Engineer: The target is an EfeO-type cupredoxin-like domain-containing protein from Burkholderiales, possibly just one domain of it: MAAVLALGLYVSQAVAQESPVVSIKEFMFVPMSTTIKAGSTVTWKNLDDEAHSIIAEGGLFRSDALDQNGTFSFRFDKPGVYKVVCGLHPNMKETITVE

The starting binder is this nanobody: QVQLVESGGGLVQAGGSLRLSCAASGNILSVGLMGWYRQTPGSQRELVATIYIDRGTGAGNTNYVDSVKGRFTISGDNAKNTVYLQMSSLKPEDTAVYYCNLFQVDTILGREYDYWGQGTQVTVSS

Backbone model:
């Protein structure tokens, strides 16, 4: 039945249609590795008292400094592997994989 | 709906060792941070050590406050949902109430959950 296959495809498409949130806590990105489909938007939320910023290596985007509870969002349209760092704390790193 | 149960605190002489344990039960998710904080009267709670948890990848990145580096070790046992703090070369200034923390992320709902234990007293006599 086409409806049953559509439910299976819907579960797969739900992963692609998610708008994941990456938390910043205790000077770490949580998760440190996120996989999304092209066209998805990622939102970062700073949970630390310390300011953090969101920078793609290679220059795709750069947020302003985020105070506590500050957020930044970016839509990833092109497949690839993107390394993201905090500009204020360069040892804070994560990877966004866009499929 | 997460419960954290701490154990291992007590009185110890300077230079001694203690091992704290924190067992988590309930709705434990696959990605999060566990760790230890401490607090003395009149001060804010401060970070001691954290361990990153990703049950899918097995990641175990750790972080320590400078004052405990080389003396304290955080470790985890994913099968028991338990983290440990091995404290050695203890000093009187390590005296505090030690709190276990679990921060976890529901990646489907995009929600964060932050749980705290009740605290366990560590007292280091000179």
């Amino acid at each position: 039945m086409a409806a049953v296959l559509a439910l299976g495809l819907y579960v797969s498409q739900a992963v692609a249609q998610e708008s994941p949130v990456v938390s910043i806590k205790e000077f770490m990105f949580v998760p440190m590795s996120t996989t999304i489909k092209a066209g998805s938007t990622v939102t970062w939320k700073n949970l630390d008292d310390e300011a953090h910023s969101i920078i793609a290596e290679g220059g795709l985007f750069r947020s302003d400094a985020l105070d506590q509870n500050g957020t930044f969002s970016f839509r990833f349209d092109k497949p690839g592997v993107y390394k993201v760092v905090c500009g204020l704390h360069p040892n804070m790193k994560e990877t966004i994989t866009v499929e | 709906q997460v419960q954290l149960v701490e154990s291992g605190g007590g009185l110890v002489q300077a230079g001694g060792s203690l091992r704290l344990s924190c067992a988590a039960s309930g709705n434990i998710l696959s990605v999060g941070l566990m760790g230890w904080y401490r607090q003395t009267p009149g001060s804010q709670r401060e970070l001691v050590a954290t361990i990153y948890i990703d049950r899918g990848t097995g990641a175990g990145n750790t972080n320590y406050v400078d004052s405990v580096k080389g003396r304290f070790t955080i470790s985890g046992d994913n099968a028991k949902n338990t983290v440990y703090l091995q404290m050695s070369s203890l000093k009187p200034e390590d005296t505090a109430v030690y709190y276990c923390n679990l921060f976890q992320v529901d990646t489907i709902l995009g929600r964060e959950y932050d749980y705290w234990g009740q605290g366990t007293q560590v007292t280091v006599s000179s």

How does it sit?

Analyst: Every structure and outcome here is computed, and none rests on a binding measurement. Numbering runs sequentially along each chain, not by an antibody scheme. The binder's Phe103 in CDR3 and Leu33 in CDR1 lie against target strand residues Lys25 and Val30, while its Asp114 forms a salt bridge with that lysine. Tyr52 in CDR2 reaches the target loop at Pro31 and Met32, and binder Tyr37, Leu47 and Thr50 gather around target Glu26.

Engineer: Round 1 combines L33Y in CDR1 with I108H, E112N and D114W in CDR3. What happens?

Analyst: Leu33 contacts target Lys25 and Val30, Ile108 grazes Glu18, Glu112 hydrogen-bonds to Ser23 and touches target Leu47, and Asp114 pairs with Lys25. Together the substitutions are expected to reduce affinity. No reliable pose emerges, and none can be blamed individually.

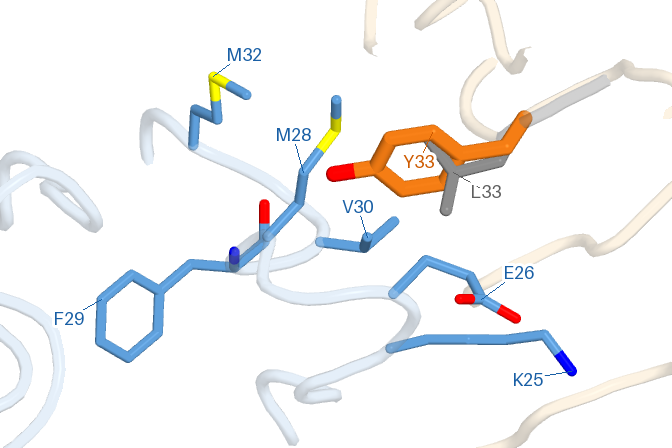
L33Y overlaid on the earlier pose near target Lys25 and Val30, with the old side chain gray, the new one orange and target residues blue. Dashes in these pictures mark polar contacts in a single prediction; the text follows the consensus of the predictions, so the two can differ.

Engineer: What about F103P in round 2?

Analyst: Phe103 rests against target Ser23, Lys25, Val30 and Leu47. The predicted effect is negative. The variant cannot be placed with confidence; proline probably covers too little of that surface, and it also constrains the backbone.

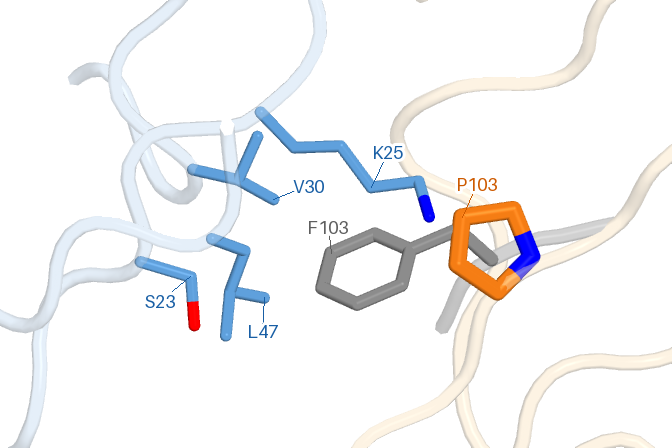
F103P overlaid on the earlier pose, with target Ser23, Lys25, Val30 and Leu47.

Engineer: Round 3 tries F103D.

Analyst: The same ring contacts are at stake, and the modelled interaction gets weaker. The pose is uncertain. Despite nearby target Lys25, a short acid apparently cannot replace a broad nonpolar surface.

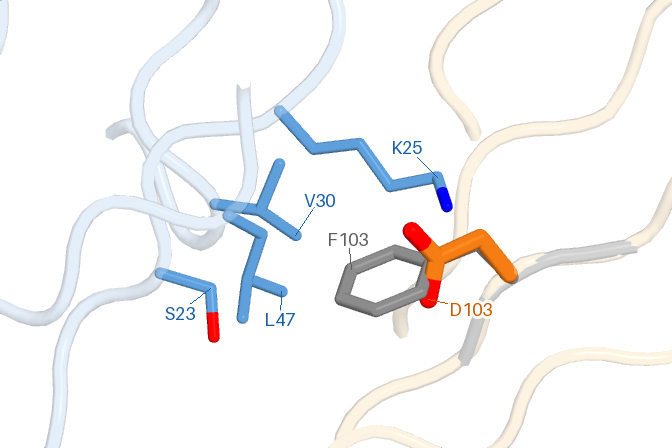
F103D superimposed on the earlier pose beside target Lys25 and Val30.

Engineer: And T107V, in CDR3, for round 4?

Analyst: Thr107 touches target Pro31. Predicted affinity is essentially unchanged, so the starting sequence remains the working design. Valine, similar in size but lacking the hydroxyl, touches target Pro20 as well, while binder Leu33 loses target Val30. The gain and loss may cancel.

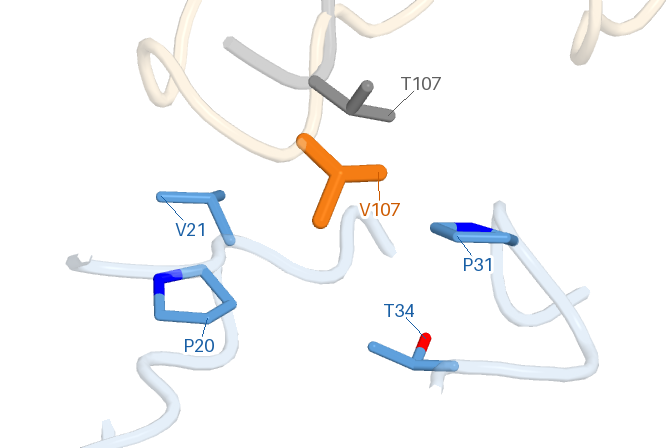
T107V with target Pro20, Val21, Pro31 and Thr34.

Engineer: Round 5 is N101A, also in CDR3.

Analyst: Asn101 only brushes target Lys25. By the model, the variant is less likely to bind. It has no dependable pose, and so slight a contact does not explain the result.

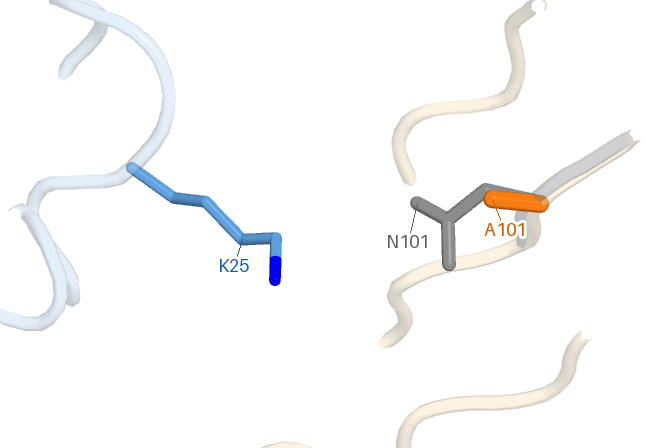
N101A overlaid on the earlier pose near target Lys25.

Engineer: What does I108W do in round 6?

Analyst: Ile108 scarcely reaches target Glu18. The substitution is expected to enhance affinity and enters the working design. Tryptophan lies against target Glu18, Pro20 and Ile36, while binder Thr107 gains contact with Pro20 and a backbone-to-backbone hydrogen bond with target Val21. The large ring may settle CDR3 along that strand.

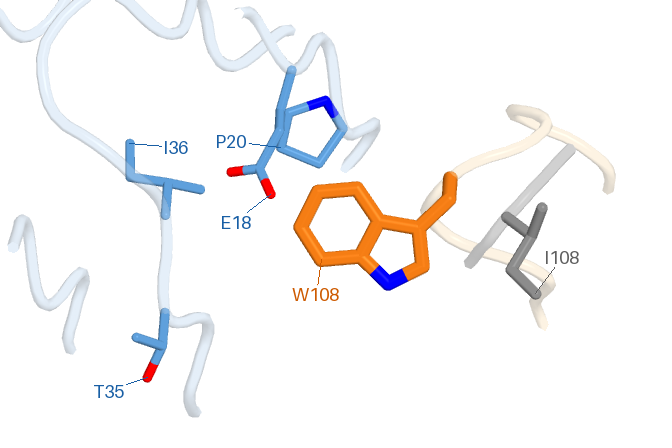
I108W with target Glu18, Pro20 and Ile36.

Engineer: Round 7 makes F103W on that design.

Analyst: Phe103 still covers target Ser23, Lys25, Val30 and Leu47. The modelled interaction gets weaker, so phenylalanine stays. Tryptophan keeps those partners, but binder Leu33, Trp108 and Glu112 lose their respective contacts with target Met28, Ile36 and Lys45, the last a salt bridge. Extra bulk may shift the surrounding interface.

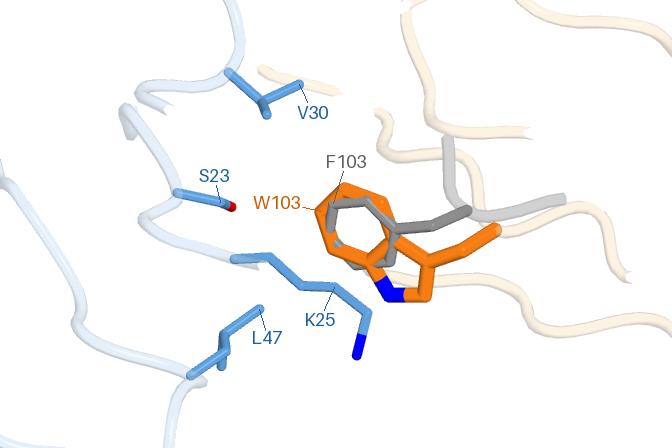
F103W among target Ser23, Lys25, Val30 and Leu47.

Engineer: How does Y52H fare in round 8?

Analyst: Tyr52 lies along target Val30, Pro31 and Met32 and hydrogen-bonds to the Met32 backbone. The predicted effect is strongly negative. No trustworthy pose results; the smaller, more polar histidine probably cannot both cover this nonpolar patch and reach the backbone.

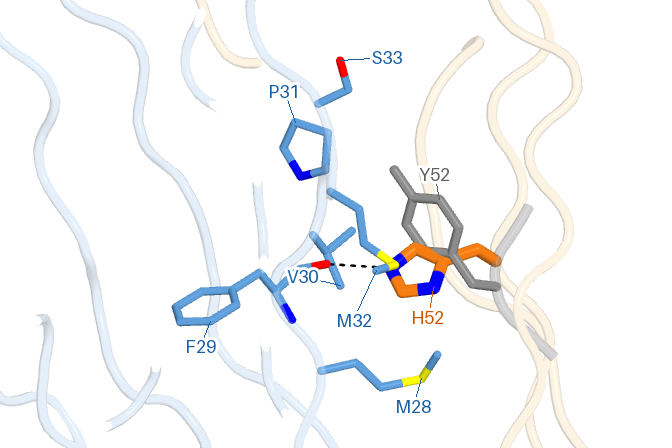
Y52H near target Val30, Pro31 and Met32.

Engineer: Round 9 brings T107Q.

Analyst: Thr107 now touches target Pro20, Val21 and Pro31, with its backbone bonded to Val21. The modelled interaction gets stronger, and Gln107 is carried forward. It retains the proline contacts and backbone pairing, and adds hydrogen bonds to the Val21 backbone and target Thr34, although binder Leu47 loses target Glu26. The longer side chain's amide likely reaches partners that neither threonine nor valine can.

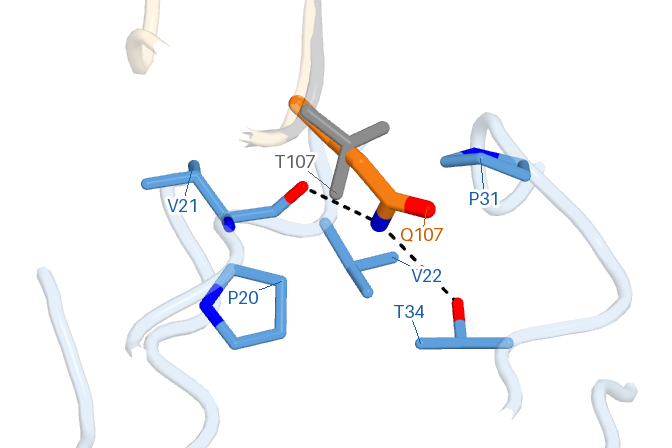
T107Q with target Pro20, Val21, Pro31 and Thr34.

Engineer: Round 10 combines L33G, T50E, V105A and Q107E.

Analyst: Leu33 contacts target Lys25, Thr50 in CDR2 grazes Met28, Val105 in CDR3 meets Val30, and Gln107 bonds to Val21 and Thr34. This set is expected to reduce affinity sharply. Its placement is unresolved. Lost nonpolar surface and added negative charge are both plausible causes, but cannot be separated.

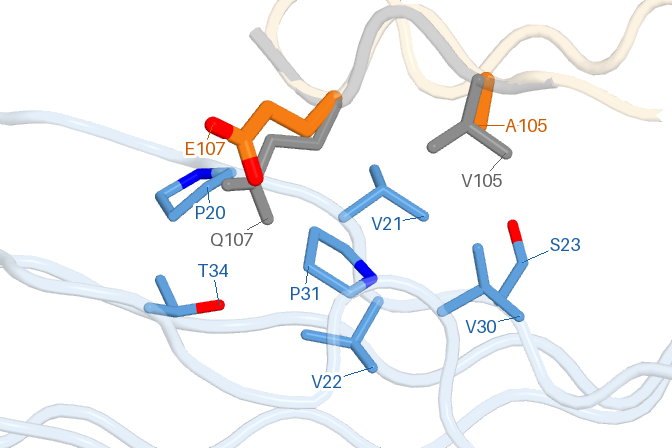
Q107E and V105A overlaid on the earlier pose near target Val21, Val30 and Thr34.

Engineer: And T50V, F103Y, E112D and D114G in round 11?

Analyst: Thr50 brushes target Met28, and Phe103 occupies its patch around Val30. Glu112 touches target Leu47 and forms a salt bridge with Lys45, as Asp114 does with Lys25. By the model, this variant is far less likely to bind. With no reliable pose, disturbed salt bridges or a poorly accommodated tyrosine hydroxyl are only possibilities.

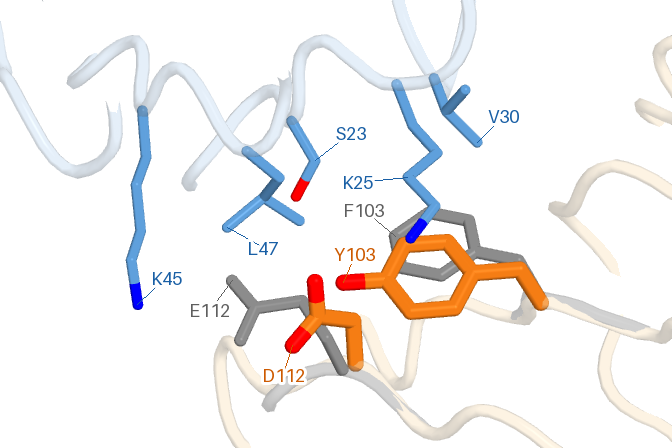
F103Y and E112D superimposed on the earlier pose near target Lys25, Lys45 and Leu47.

Engineer: Round 12 combines G32Y, R55A, V105I and D114F.

Analyst: Gly32 in CDR1 skims target Val30, Arg55 in CDR2 has no consistent partner, Val105 touches Val30, and Asp114 pairs with Lys25. The predicted effect is positive, and all four join the working design. Ile105 spans target Val21 and Val30, while Phe114 leans on Lys25, perhaps on its hydrocarbon stem. Tyr32 and Ala55 make no lasting target contact. Binder Leu47 regains target Glu26, and binder Tyr52 and Asn61 gain Met28. Fuller packing may explain it, though no substitution earns the credit alone.

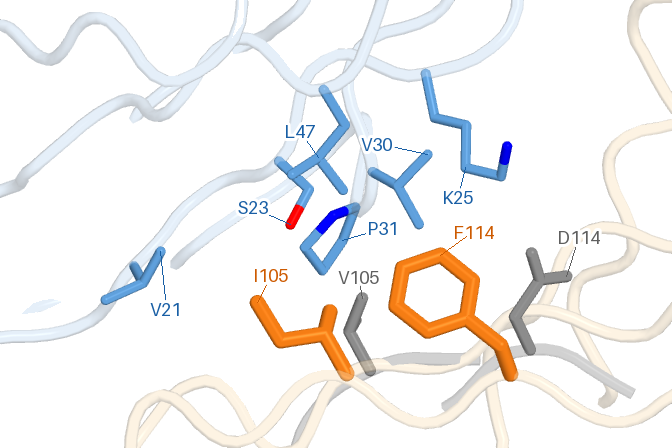
V105I and D114F with target Val21, Lys25 and Val30.

Engineer: Round 13 takes T50V by itself.

Analyst: Thr50 now sits against target Glu26. The substitution is expected to enhance affinity and is kept. Valine touches the same residue, so the contacts offer no explanation; perhaps a methyl is easier to bury there than a hydroxyl. It also appears in round 11, a reminder that a group's outcome says little about each member.

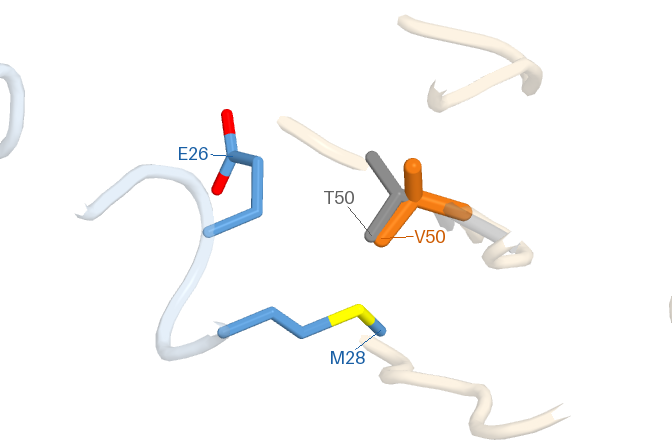
T50V beside target Glu26 and Met28.

Engineer: What follows from V50T, I105V, Q107V and W108S in round 14?

Analyst: Val50 meets target Glu26, Ile105 spans Val21 and Val30, Gln107 bonds to Val21 and Thr34, and Trp108 covers Glu18 and Pro20. The modelled interaction gets much weaker. Thr50 keeps Glu26, but Val105 and Ser108 merely graze target Ser23 and Ser19, respectively. Val107 retains the backbone pairing and proline contacts without the side-chain hydrogen bonds. The losses along CDR3 probably add up.

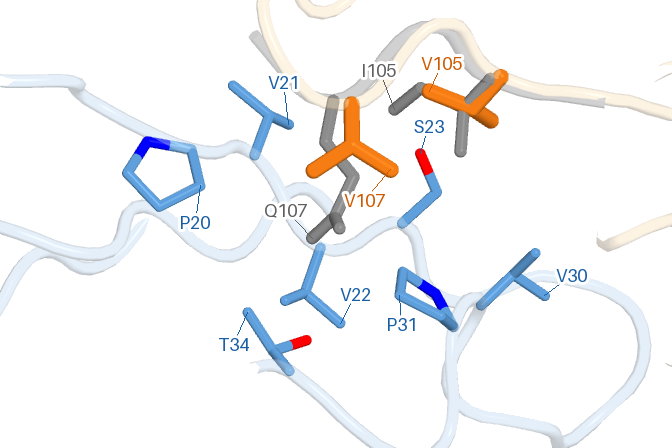
Q107V and I105V with target Val21, Ser23, Val30 and Thr34.

Engineer: Round 15 is G110F, in CDR3.

Analyst: Gly110 lightly touches target Val21. The predicted effect is negative. Phenylalanine contacts target Val21 and Lys45, so added contact does not account for the outcome. The loop may need glycine's backbone freedom.

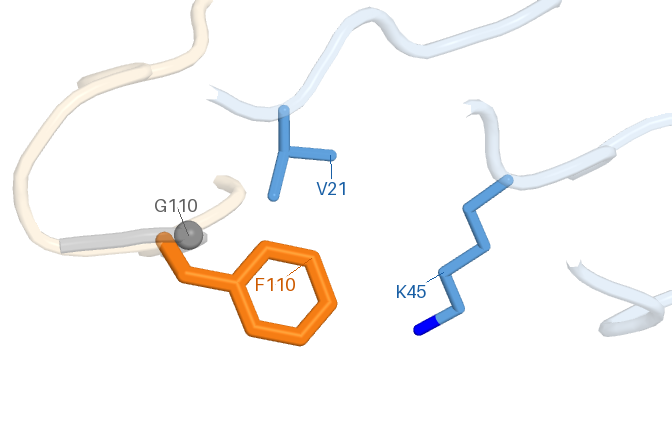
G110F with target Val21 and Lys45.

Engineer: Round 16 applies F103P to the current working design.

Analyst: Phe103 again starts against target Ser23, Lys25, Val30 and Leu47. The model makes this variant much less likely to bind. It finds no convincing pose, suggesting that the gains elsewhere cannot stand in for this ring.

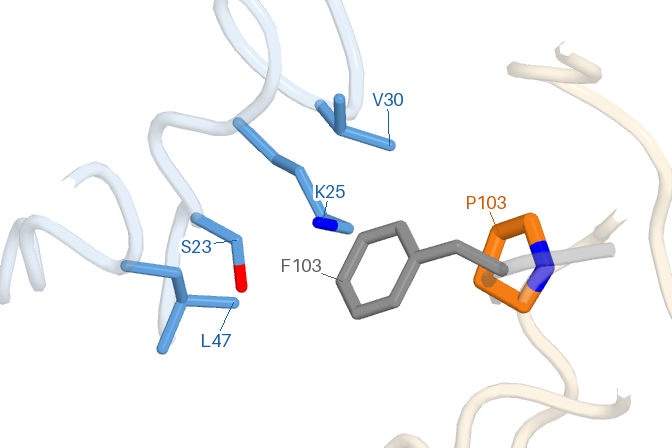
F103P overlaid on the earlier pose among target Ser23, Lys25, Val30 and Leu47.

Engineer: What about E112S in round 17?

Analyst: Glu112 lies against target Lys45 and Leu47, forming a salt bridge with the lysine. Serine is expected to reduce affinity greatly. The pose becomes uncertain, plausibly because serine has neither the charge nor the reach for that pairing.

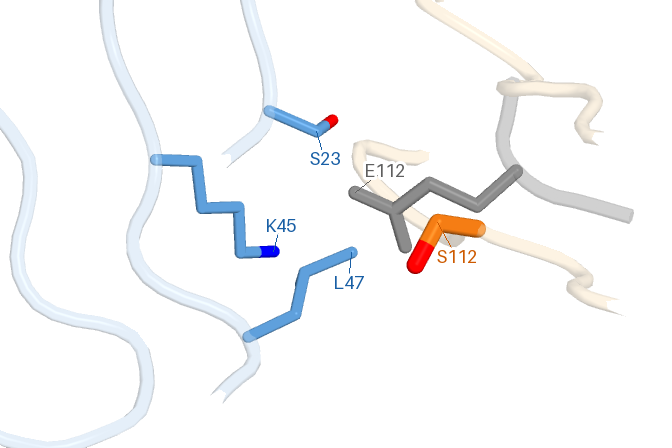
E112S near target Ser23, Lys45 and Leu47.

Engineer: And L33D in round 18?

Analyst: Leu33 rests on target Lys25 and Val30. The modelled interaction gets far weaker, with no dependable placement. As at binder position 103, burying an acid probably costs more than the nearby lysine can repay.

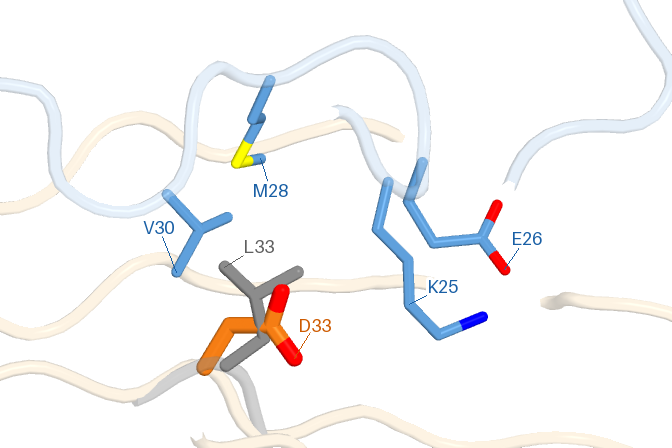
L33D superimposed on the earlier pose beside target Lys25 and Val30.

Engineer: Which design comes out best overall?

Analyst: The working design from round 13, carrying G32Y, T50V, R55A, V105I, T107Q, I108W and D114F. By the model it is far more likely to bind than the start, and its interface is predicted with confidence. Its sequence is: QVQLVESGGGLVQAGGSLRLSCAASGNILSVYLMGWYRQTPGSQRELVAVIYIDAGTGAGNTNYVDSVKGRFTISGDNAKNTVYLQMSSLKPEDTAVYYCNLFQIDQWLGREYFYWGQGTQVTVSS

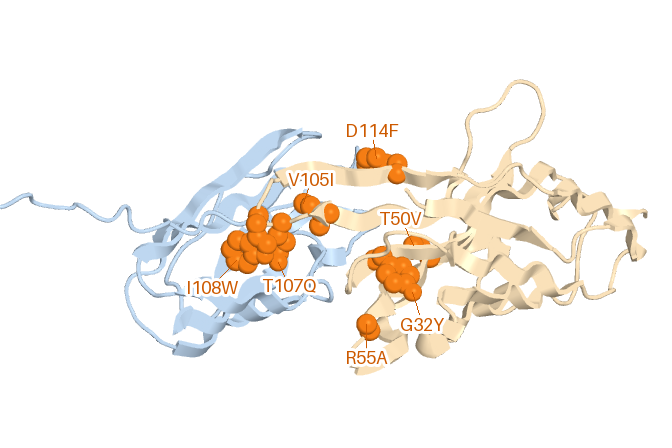
The whole final complex, with the target pale blue, the binder pale orange and side chains that differ from the start as orange spheres.

Engineer: So what does this target want from a binder?

Analyst: The predictions favor nonpolar cover over target Lys25 and Val30, from binder Leu33 and Phe103. Ile105 and Phe114 extend that cover, though their support comes only from grouped substitutions. Around this center, they favor binder Tyr52 against the target's Pro31 and Met32 loop, a large aromatic at binder position 108 over target Glu18 and Pro20, and valine over threonine at binder position 50, beside target Glu26.

The favored polar side chains are long enough to reach specific partners: binder Gln107 for target Thr34 and the Val21 backbone, and binder Glu112 for target Lys45. On the binder, the predictions argue against aspartate at 33 or 103, proline or tryptophan at 103, histidine at 52, serine at 112, alanine in place of Asn101, and a bulky ring in place of Gly110.